# Shaping a minibinder against UreD

The target is the urease accessory protein UreD from Microbacterium, possibly a single domain of it: MSASLLFPDPRAASDALTFAQRAARLGDGTVRLHADRGTLTLTCAPLAPRALGEPTPTILGLRAVRTDPELVCDLVVDAATLAPGEDPSRVSLPATAVTAAWAGVSPPRAGWTAVGQVPAARLAARAQGGIAAVAERMPTDAGEEVVHAIRSDVWGQPDETMNGLPSGVAFAAFALGFIRGEEEATIHQLGPWTRVSLVRGHVLTRTIVRSGLTPVRPTGAPA

The starting design is a 64-residue minibinder with three helices: KDFKKYLLEEYKEYFKNRDEEEIRLILELLEKLEKEYKKQGFSPEEIEKKLKKAVFVHFGLGEF

In silico complex, binder last:
């Protein structure tokens, strides 16, 4: 039926397009579009495991944008296929949705417990460091698997200045444009999930159970 | 100095619609890296290649 999303104004549509344009170059380049009750949530995965048992943490970027209260959808698309619609308050959708393994696991919507804060300036500094580390290791003409391996190794590392969160949390916030000014990001936890929240969006990460270590443990293993 | 300006122009389509804060942060990174690489004794050509890689990583470009 409709091949477009309607937003309450051109700024909301532009915000969604900007998120999608950034998501197109991160991870597998897909974005999940989930709308109900007047809110469209866009989600992408700057880092996620590509194989079962891979010790790569899941890192998601998420932004909520106001939309038509009657809009209900839940689909994954190649982010690069989202485009301006016929008017400034619309975003056109591709004819074909896709699947993405990371999109099969949804973060919780409620029940979060506040556990701390991290300055946006620290997120920026840690993102800068991670960019430098990846760039130093990246060979000329690296293939997709090599790029993923280097990014997983660098951005999967726990960062003690961010409560032990993977350093890629900072990169995701930076790459998605969530870092601005003198903001304090808030940190919340629920189960295996940690959420780092800024005014412009959220970065979520899910704790993994390491393969090959102590597989009989009933609780999650530390990173 | 002139190479960082050159990178902004060469990759201007990737900087399009980025806000001033994001541009400031990537320029800050490039400045820090340039100073460190000069201190380490890398040639100007090596430094330029290394700075270009940092820009590529920032924009999620996989091949260069």
């Amino acid at each position: 039926m409709s091949a477009s999303l309607l937003f309450p104004d051109p700024r909301a549509a532009s915000d969604a397009l900007t998120f999608a344009q950034r998501a197109a170059r991160l991870g597998d380049g897909t974005v999940r579009l989930h709308a109900d009750r007047g809110t469209l949530t866009l989600t992408c995965a700057p880092l996620a495991p590509r194989a079962l048992g891979e010790p790569t943490p899941t890192i998601l970027g998420l932004r909520a944008v106001r939309t038509d209260p009657e809009l209900v959808c839940d689909l994954v698309v190649d982010a690069a296929t989202l485009a301006p619609g016929e008017d400034p308050s619309r975003v056109s959708l591709p004819a074909t949705a896709v699947t993405a393994a990371w999109a099969g696991v949804s973060p919780p919507r409620a029940g979060w417990t506040a556990v701390g804060q991290v300055p946006a300036a620290r997120l920026a500094a840690r993102a800068q460091g991670g960019i430098a580390a990846v760039a130093e290791r990246m060979p000329t003409d690296a293939g997709e698997e090599v790029v993923h391996a280097i990014r997983s190794d660098v951005w999967g590392q726990p960062d003690e200045t961010m409560n032990g969160l993977p350093s890629g949390v900072a990169f995701a916030a930076f790459a998605l444009g969530f870092i601005r000014g003198e903001e304090e990001a808030t940190i919340h936890q629920l189960g295996p999930w940690t959420r780092v929240s800024l005014v412009r969006g959220h970065v979520l990460t899910r704790t993994i159970v390491r393969s090959g270590l102590t597989p009989v443990r009933p609780t999650g293993a530390p990173a | 100095k002139d190479f960082k300006k050159y990178l902004l122009e060469e990759y201007k389509e990737y900087f399009k619609n980025r806000d001033e804060e994001e541009i400031r942060l990537i320029l800050e990174l490039l400045e820090k890296l340039e100073k460190e690489y000069k201190k380490q004794g890398f040639s100007p050509e090596e430094i330029e290649k290394k700075l270009k890689k940092a820009v590529f990583v920032h924009f999620g470009l996989g091949e260069f």

The site centres on a target helix bearing Gln128, Ile131, Ala132, Val134 and Ala135, with Met138 and Phe174 nearby. Binder helices 2 and 3 cover this largely nonpolar patch. Around it lie the target's Glu136 and a rim of arginines: Arg22, Arg25, Arg151, Arg180 and Arg200.

All structures and binding effects here come from computation, not from measurement. Each mutant is built on the incumbent, the best design so far, and edited residues always belong to the binder.

## The nonpolar patch

What happens with Arg18→Glu and Val57→Met, when the arginine sits against the target's like-charged Arg22 and the valine rests on its Ile131, Val134 and Ala135? The mutant scores far below the incumbent and cannot be placed reliably on the target. Charge reversal should ease repulsion, so the longer methionine may fit poorly, but neither edit is tested alone.

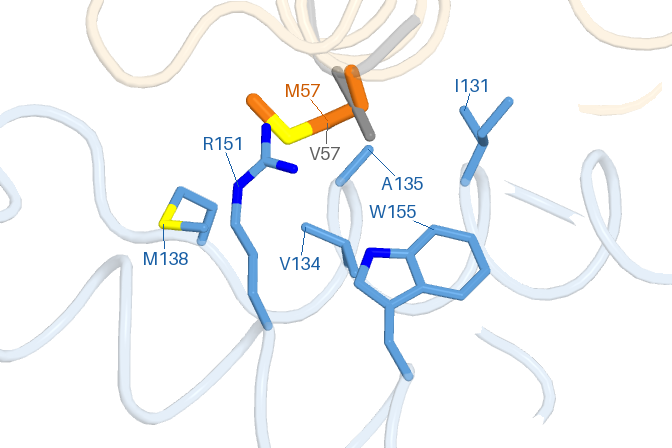
Val57→Met near target Ile131, Val134 and Ala135, with the old side chain gray, the new one orange and target residues blue. In every panel, a dashed line is a polar contact in that particular model; a bond that most other predictions lack is treated as absent in the text.

How do Arg18→Gln, Leu29→Tyr and Gly60→Gln fare, given that Arg18 meets target Arg22, Leu29 lies on target Gln128 and Ile131, and Gly60 grazes target Arg25 and Arg151? The predicted effect is strongly negative, and the binding position is uncertain. Tyrosine may be too bulky for the leucine's place, though no contacts confirm this.

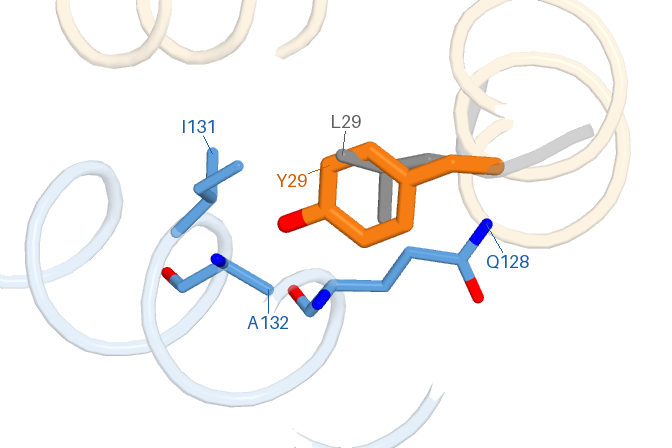
Leu29→Tyr, laid onto the earlier pose, beside target Gln128, Ile131 and Ala132.

What follows from Arg18→Pro, Leu25→Asp and Leu29→Ile? Arg18 and Leu29 have the partners just described, while Leu25 touches target Ala124 and Phe174 and makes a backbone hydrogen bond to Gln128. This mutant scores below the incumbent. In a shifted pose, Asp25 pairs with target Arg22, Ile29 meets target Phe174, and Pro18 makes little contact. The new salt bridge probably cannot repay the loss of leucine's nonpolar surface.

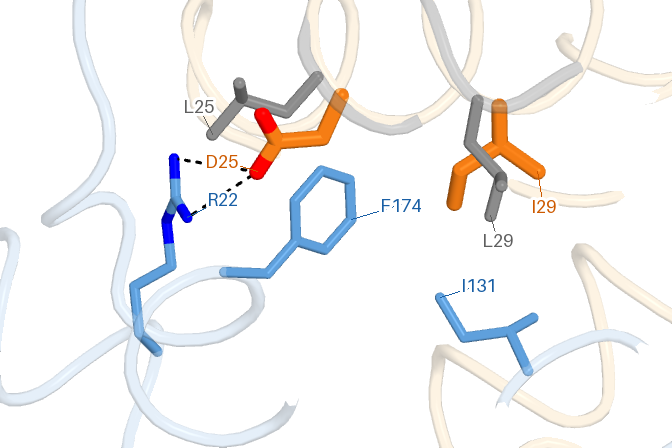
Leu25→Asp and Leu29→Ile with target Arg22, Ile131 and Phe174, the old binder laid onto the new pose.

And Leu29→Gln with Phe64→Leu, which alter the leucine over target Gln128 and Ile131 and the ring against target Met138? The predicted effect is negative, with no dependable model of the complex. One edit adds polarity and the other removes bulk, so reduced hydrophobic contact is a plausible cause.

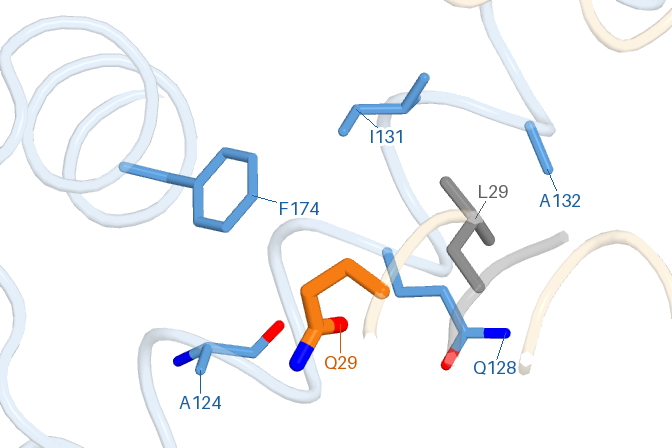
Leu29→Gln among target Gln128, Ile131 and Phe174.

Where do Leu25→His, Lys53→Arg and Ala54→Val lead? Leu25 covers target Ala124 and Phe174, Lys53 leans on target Ala135 and hydrogen-bonds to the Met138 backbone, and Ala54 only brushes target Ile131 and Ala135. The combination scores below the incumbent, which is still the starting design. His25 keeps Phe174 but loses Ala124, Arg53 keeps the hydrogen bond but leaves Ala135, and Val54 remains in light contact. Thinner packing at positions 25 and 53 may explain the drop.

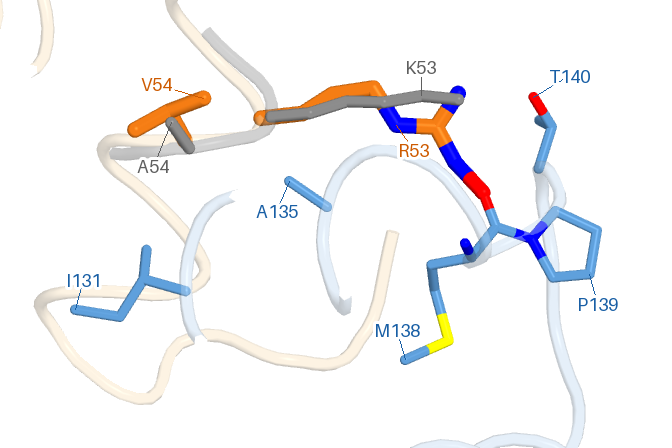
Lys53→Arg and Ala54→Val near target Ile131, Ala135 and Met138.

What about Ala54→Val with Gly60→Met, where the alanine just reaches target Ile131 and Ala135 and the glycine skims target Arg25 and Arg151? The mutant scores far above the incumbent and replaces it, so both edits carry forward. Val54 now presses on target Ala135, while Met60 finds no lasting partner. The pose shifts: binder Val57 trades target Ile131 for Met138, binder His58 takes up Ile131, and the backbone of binder Gly62 bonds to target Arg151, although binder Lys50 loses its salt bridge to target Glu136. Valine plausibly fills space over the small Ala135, but methionine could also help by steadying helix 3, since glycine is a poor helix former.

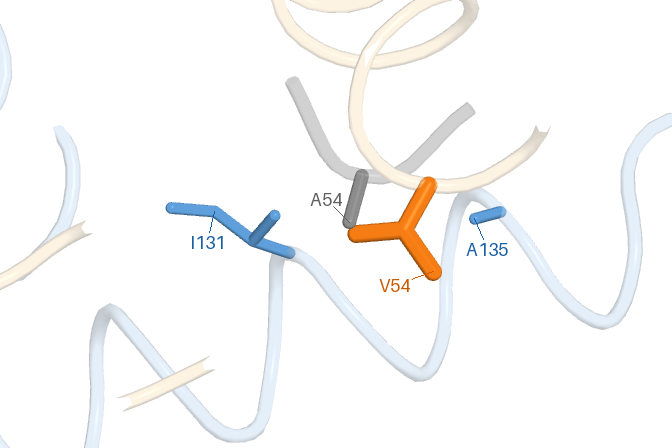
Ala54→Val beside target Ile131 and Ala135.

## Around target Ala135 and Met138

What is the effect of Leu33→Lys and Lys53→Val, when Leu33 sits on target Ala132 and Lys53 bonds to the backbone of target Ala135 and Met138? The predicted effect is negative and large. Lys33 keeps Ala132 and gains a salt bridge to target Glu136, and Val53 touches Ala135 and Met138 without the hydrogen bonds. The binder also moves, its Leu25 leaving target Ala124 and its Ile26 leaving target Phe174. These losses apparently outweigh the added charge pair.

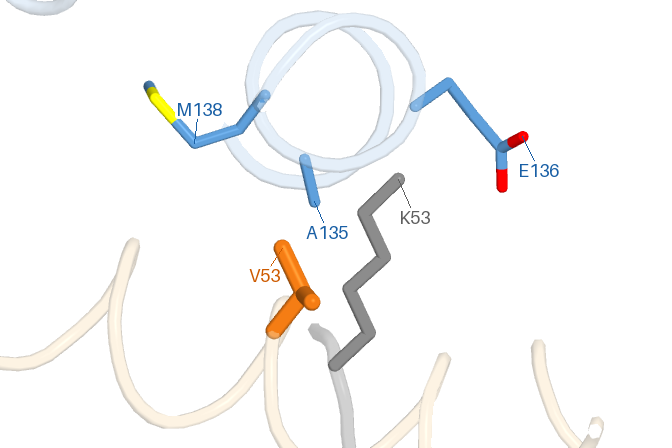
Lys53→Val with target Ala135, Glu136 and Met138.

How does the design respond to Arg18→Glu and Val57→Trp, with Arg18 now near target Arg22 and Arg25, and Val57 on target Val134, Ala135 and Met138? It scores below the incumbent. Glu18 finds no stable partner, and Trp57 reaches target Met138 and Val147 but gives up Val134 and Ala135. Binder Asp19 also loses its salt bridge to target Arg180. The indole ring seems too large for the valine's seat on the helix.

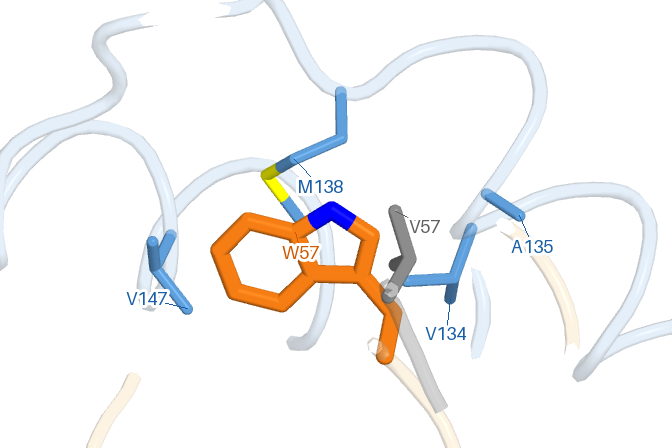
Val57→Trp among target Val134, Ala135, Met138 and Val147.

What comes of Asp19→Asn, Val57→Gln and Glu63→Ser? Asp19 pairs with target Arg180, Val57 occupies its nonpolar seat, and Glu63 pairs with target Arg25 while contacting the target's Leu26 and Gly27. The result scores far below the incumbent. Both salt bridges disappear, although Ser63 hydrogen-bonds to the Arg25 backbone, and Gln57 loses target Val134. Removing acids from an arginine-rich rim probably hurts, as may a polar amide on the patch.

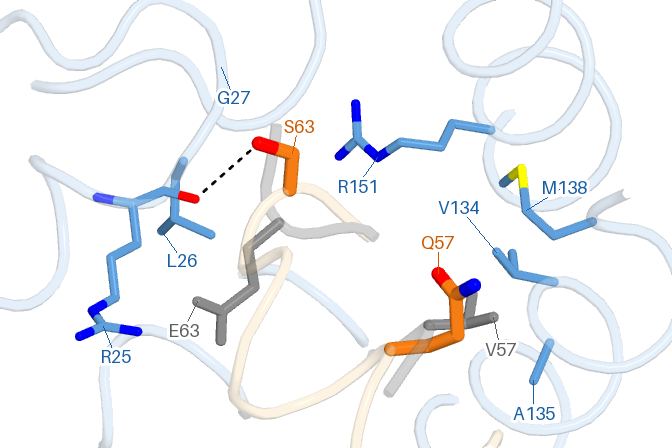
Glu63→Ser and Val57→Gln with target Arg25, Val134, Ala135 and Met138.

Do Glu22→Ser, Leu33→Ser and Val57→Leu help or hurt, given that Glu22 pairs with target Arg22, Leu33 covers target Ala132, and Val57 spans target Val134, Ala135 and Met138? The predicted effect is sharply negative, and no trustworthy binding arrangement emerges. Serine supplies neither charge nor much nonpolar surface, which could explain the result whatever Leu57 contributes.

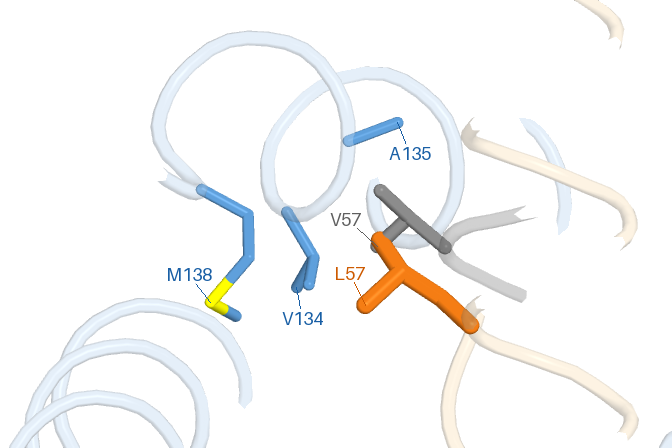
Val57→Leu beside target Val134, Ala135 and Met138.

What of Asn17→Ala, Val54→Tyr and Phe64→Ser? Asn17 lightly touches target Gln21 and Arg22, Val54 rests on target Ala135, and Phe64 makes a backbone hydrogen bond to target Arg151. The mutant scores far below the incumbent, and its placement is unresolved. A tyrosine at the close approach to Ala135 might force the helices apart, though its share cannot be separated.

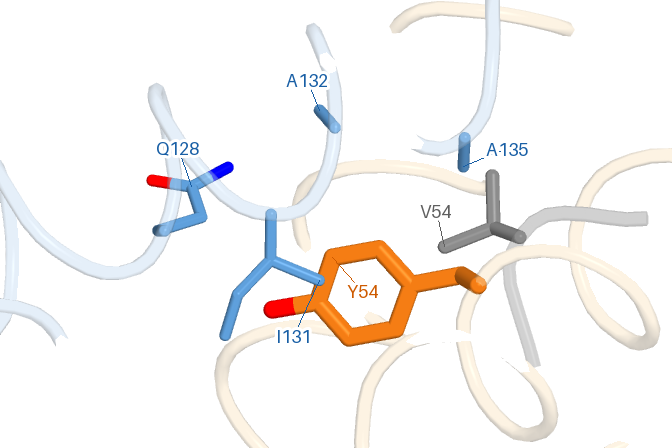
Val54→Tyr near target Ile131, Ala132 and Ala135.

## The arginine rim and the neighbouring helices

How do Glu21→Tyr and Val54→Pro perform, when Glu21 hardly reaches the target's Ile179, Arg180 and Gly181, and Val54 sits on its Ala135? The predicted effect is strongly negative. Tyr21 settles against those loop residues, but Pro54 makes no steady contact, the pose changes, and binder Lys53 loses its hydrogen bonds to the target backbone. Proline lacks the amide hydrogen a helix needs and probably distorts helix 3.

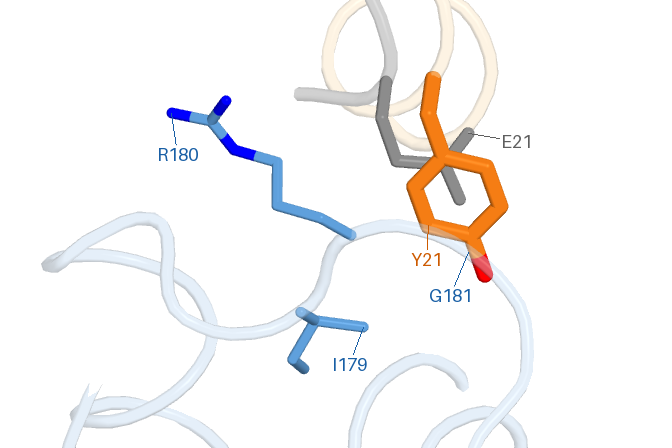
Glu21→Tyr beside target Ile179, Arg180 and Gly181.

What do Asp19→Trp, Leu29→Tyr and His58→Ile bring, where Asp19 pairs with target Arg180, Leu29 touches target Gln128 and Ile131, and His58 also meets Ile131? Together they score far below the incumbent, with no credible docking position. Losing a salt bridge while reshaping the cover over Ile131 may be more than the interface tolerates.

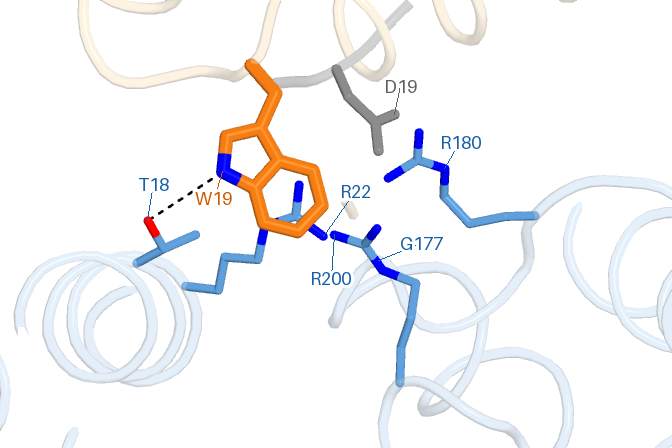
Asp19→Trp among target Arg22, Arg180 and Arg200.

What changes with Phe3→Tyr, Glu22→Asp and Val54→Ala? Phe3 has no regular target partner, Glu22 pairs with target Arg22, and Val54 lies on target Ala135. There is a large negative predicted effect. Tyr3 stays unengaged and Asp22 keeps the salt bridge, but Ala54 scarcely reaches the target, and binder Val57 and Gly62 lose target Met138 and Arg151, respectively. Shrinking position 54 is the likeliest cause, and Met60, still present, does not compensate.

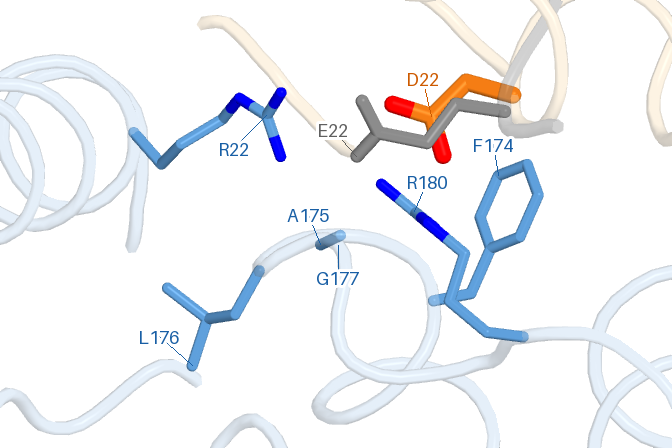
Glu22→Asp with target Arg22, Phe174 and Arg180.

Where do Tyr14→Arg, Lys53→His and Val57→Trp leave the design? Tyr14 lies against target Arg25, Lys53 bonds to the target backbone at Ala135 and Met138, and Val57 covers both of these and Val134. The mutant scores far below the incumbent. Arg14 has no steady contact, His53 retains the hydrogen bonds, and Trp57 lies on target Met138, Ala142 and Val147. The binder's tail loses its backbone bonds to target Arg151 and Gly27. Tryptophan may dislodge the tail, and the positive rim may repel Arg14.

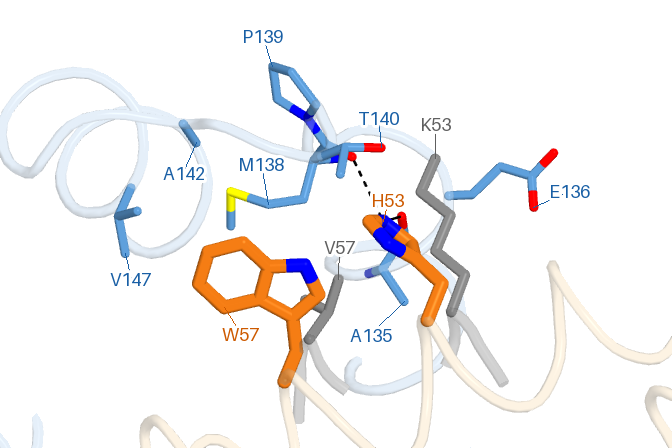
Val57→Trp and Lys53→His near target Ala135, Met138, Ala142 and Val147.

How about Asp19→Tyr and Ile26→Met, replacing an acid paired with target Arg180 and a side chain on target Phe174? The predicted effect is negative. Tyr19 leans on target Arg200 and hydrogen-bonds to it, and Met26 keeps Phe174, but hydrogen bonds to target Gln128 and Arg151 lapse elsewhere. A neutral ring is probably a poorer match than a carboxylate for these arginines.

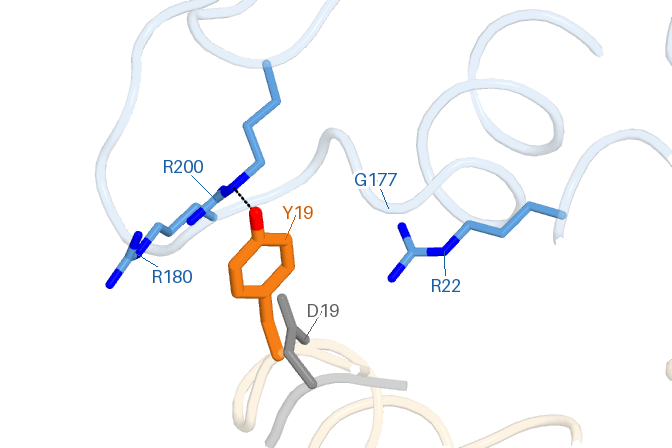
Asp19→Tyr with target Arg22, Arg180 and Arg200.

What results from Glu22→Asp, Leu30→Ile and Lys32→Phe? Glu22 pairs with target Arg22, Leu30 has no consistent target contact, and Lys32 hydrogen-bonds to target Gln128. The mutant scores above the incumbent and takes its place. Asp22 bridges both target Arg22 and Arg25, Phe32 lies over target Ala125 and Gln128, and Ile30 stays unengaged. As the pose shifts, binder Asp19 switches from target Arg180 to Arg22, binder Glu21 picks up Arg180, and binder Tyr14 leaves target Arg25. A wider nonpolar footprint and rearranged salt bridges may both contribute, but no single edit can be credited.

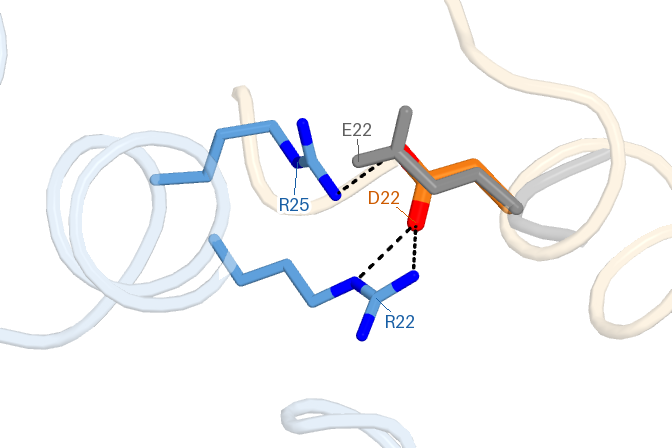
Glu22→Asp with target Arg22 and Arg25, the old binder laid onto the new pose.

## The whole interface

The best design overall carries Glu22→Asp, Leu30→Ile, Lys32→Phe, Ala54→Val and Gly60→Met. It scores far above the start, and its interface is predicted with confidence.

Its sequence is: KDFKKYLLEEYKEYFKNRDEEDIRLILELIEFLEKEYKKQGFSPEEIEKKLKKVVFVHFMLGEF

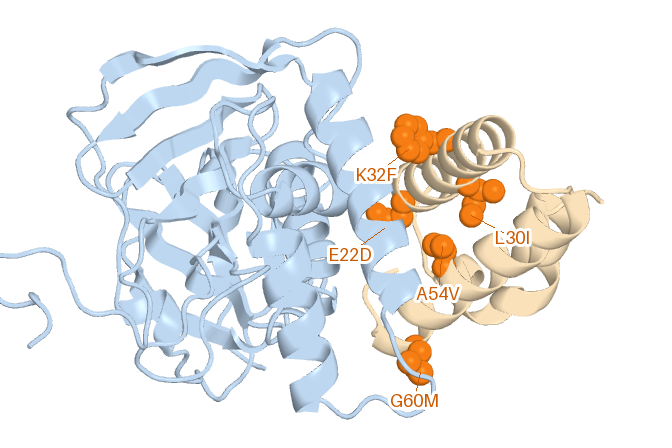
The final complex, with the target pale blue, the binder pale orange and side chains that differ from the start as orange spheres.

Since every mutant combines edits, the preferences of single positions are inferences. Over the target's nonpolar patch, the predictions favor modest aliphatic side chains on the binder: Leu25 on Phe174, Leu29 on Ile131, Leu33 on Ala132, and Val54 and Val57 around Ala135. Binder Phe32 extends that cover to target Ala125, while binder Lys53 and His58 combine packing with hydrogen bonds to the target backbone.

At the rim, the predictions favor acids at binder positions 19, 21, 22 and 63, facing target Arg22, Arg25, Arg151 and Arg180. They argue against neutralizing these acids, putting polar side chains at 25, 29 or 33, enlarging 57, or placing tyrosine at 29 or 54 or proline at 54. A new salt bridge or aromatic contact is not expected to pay if it costs the close fit along the target's central helix.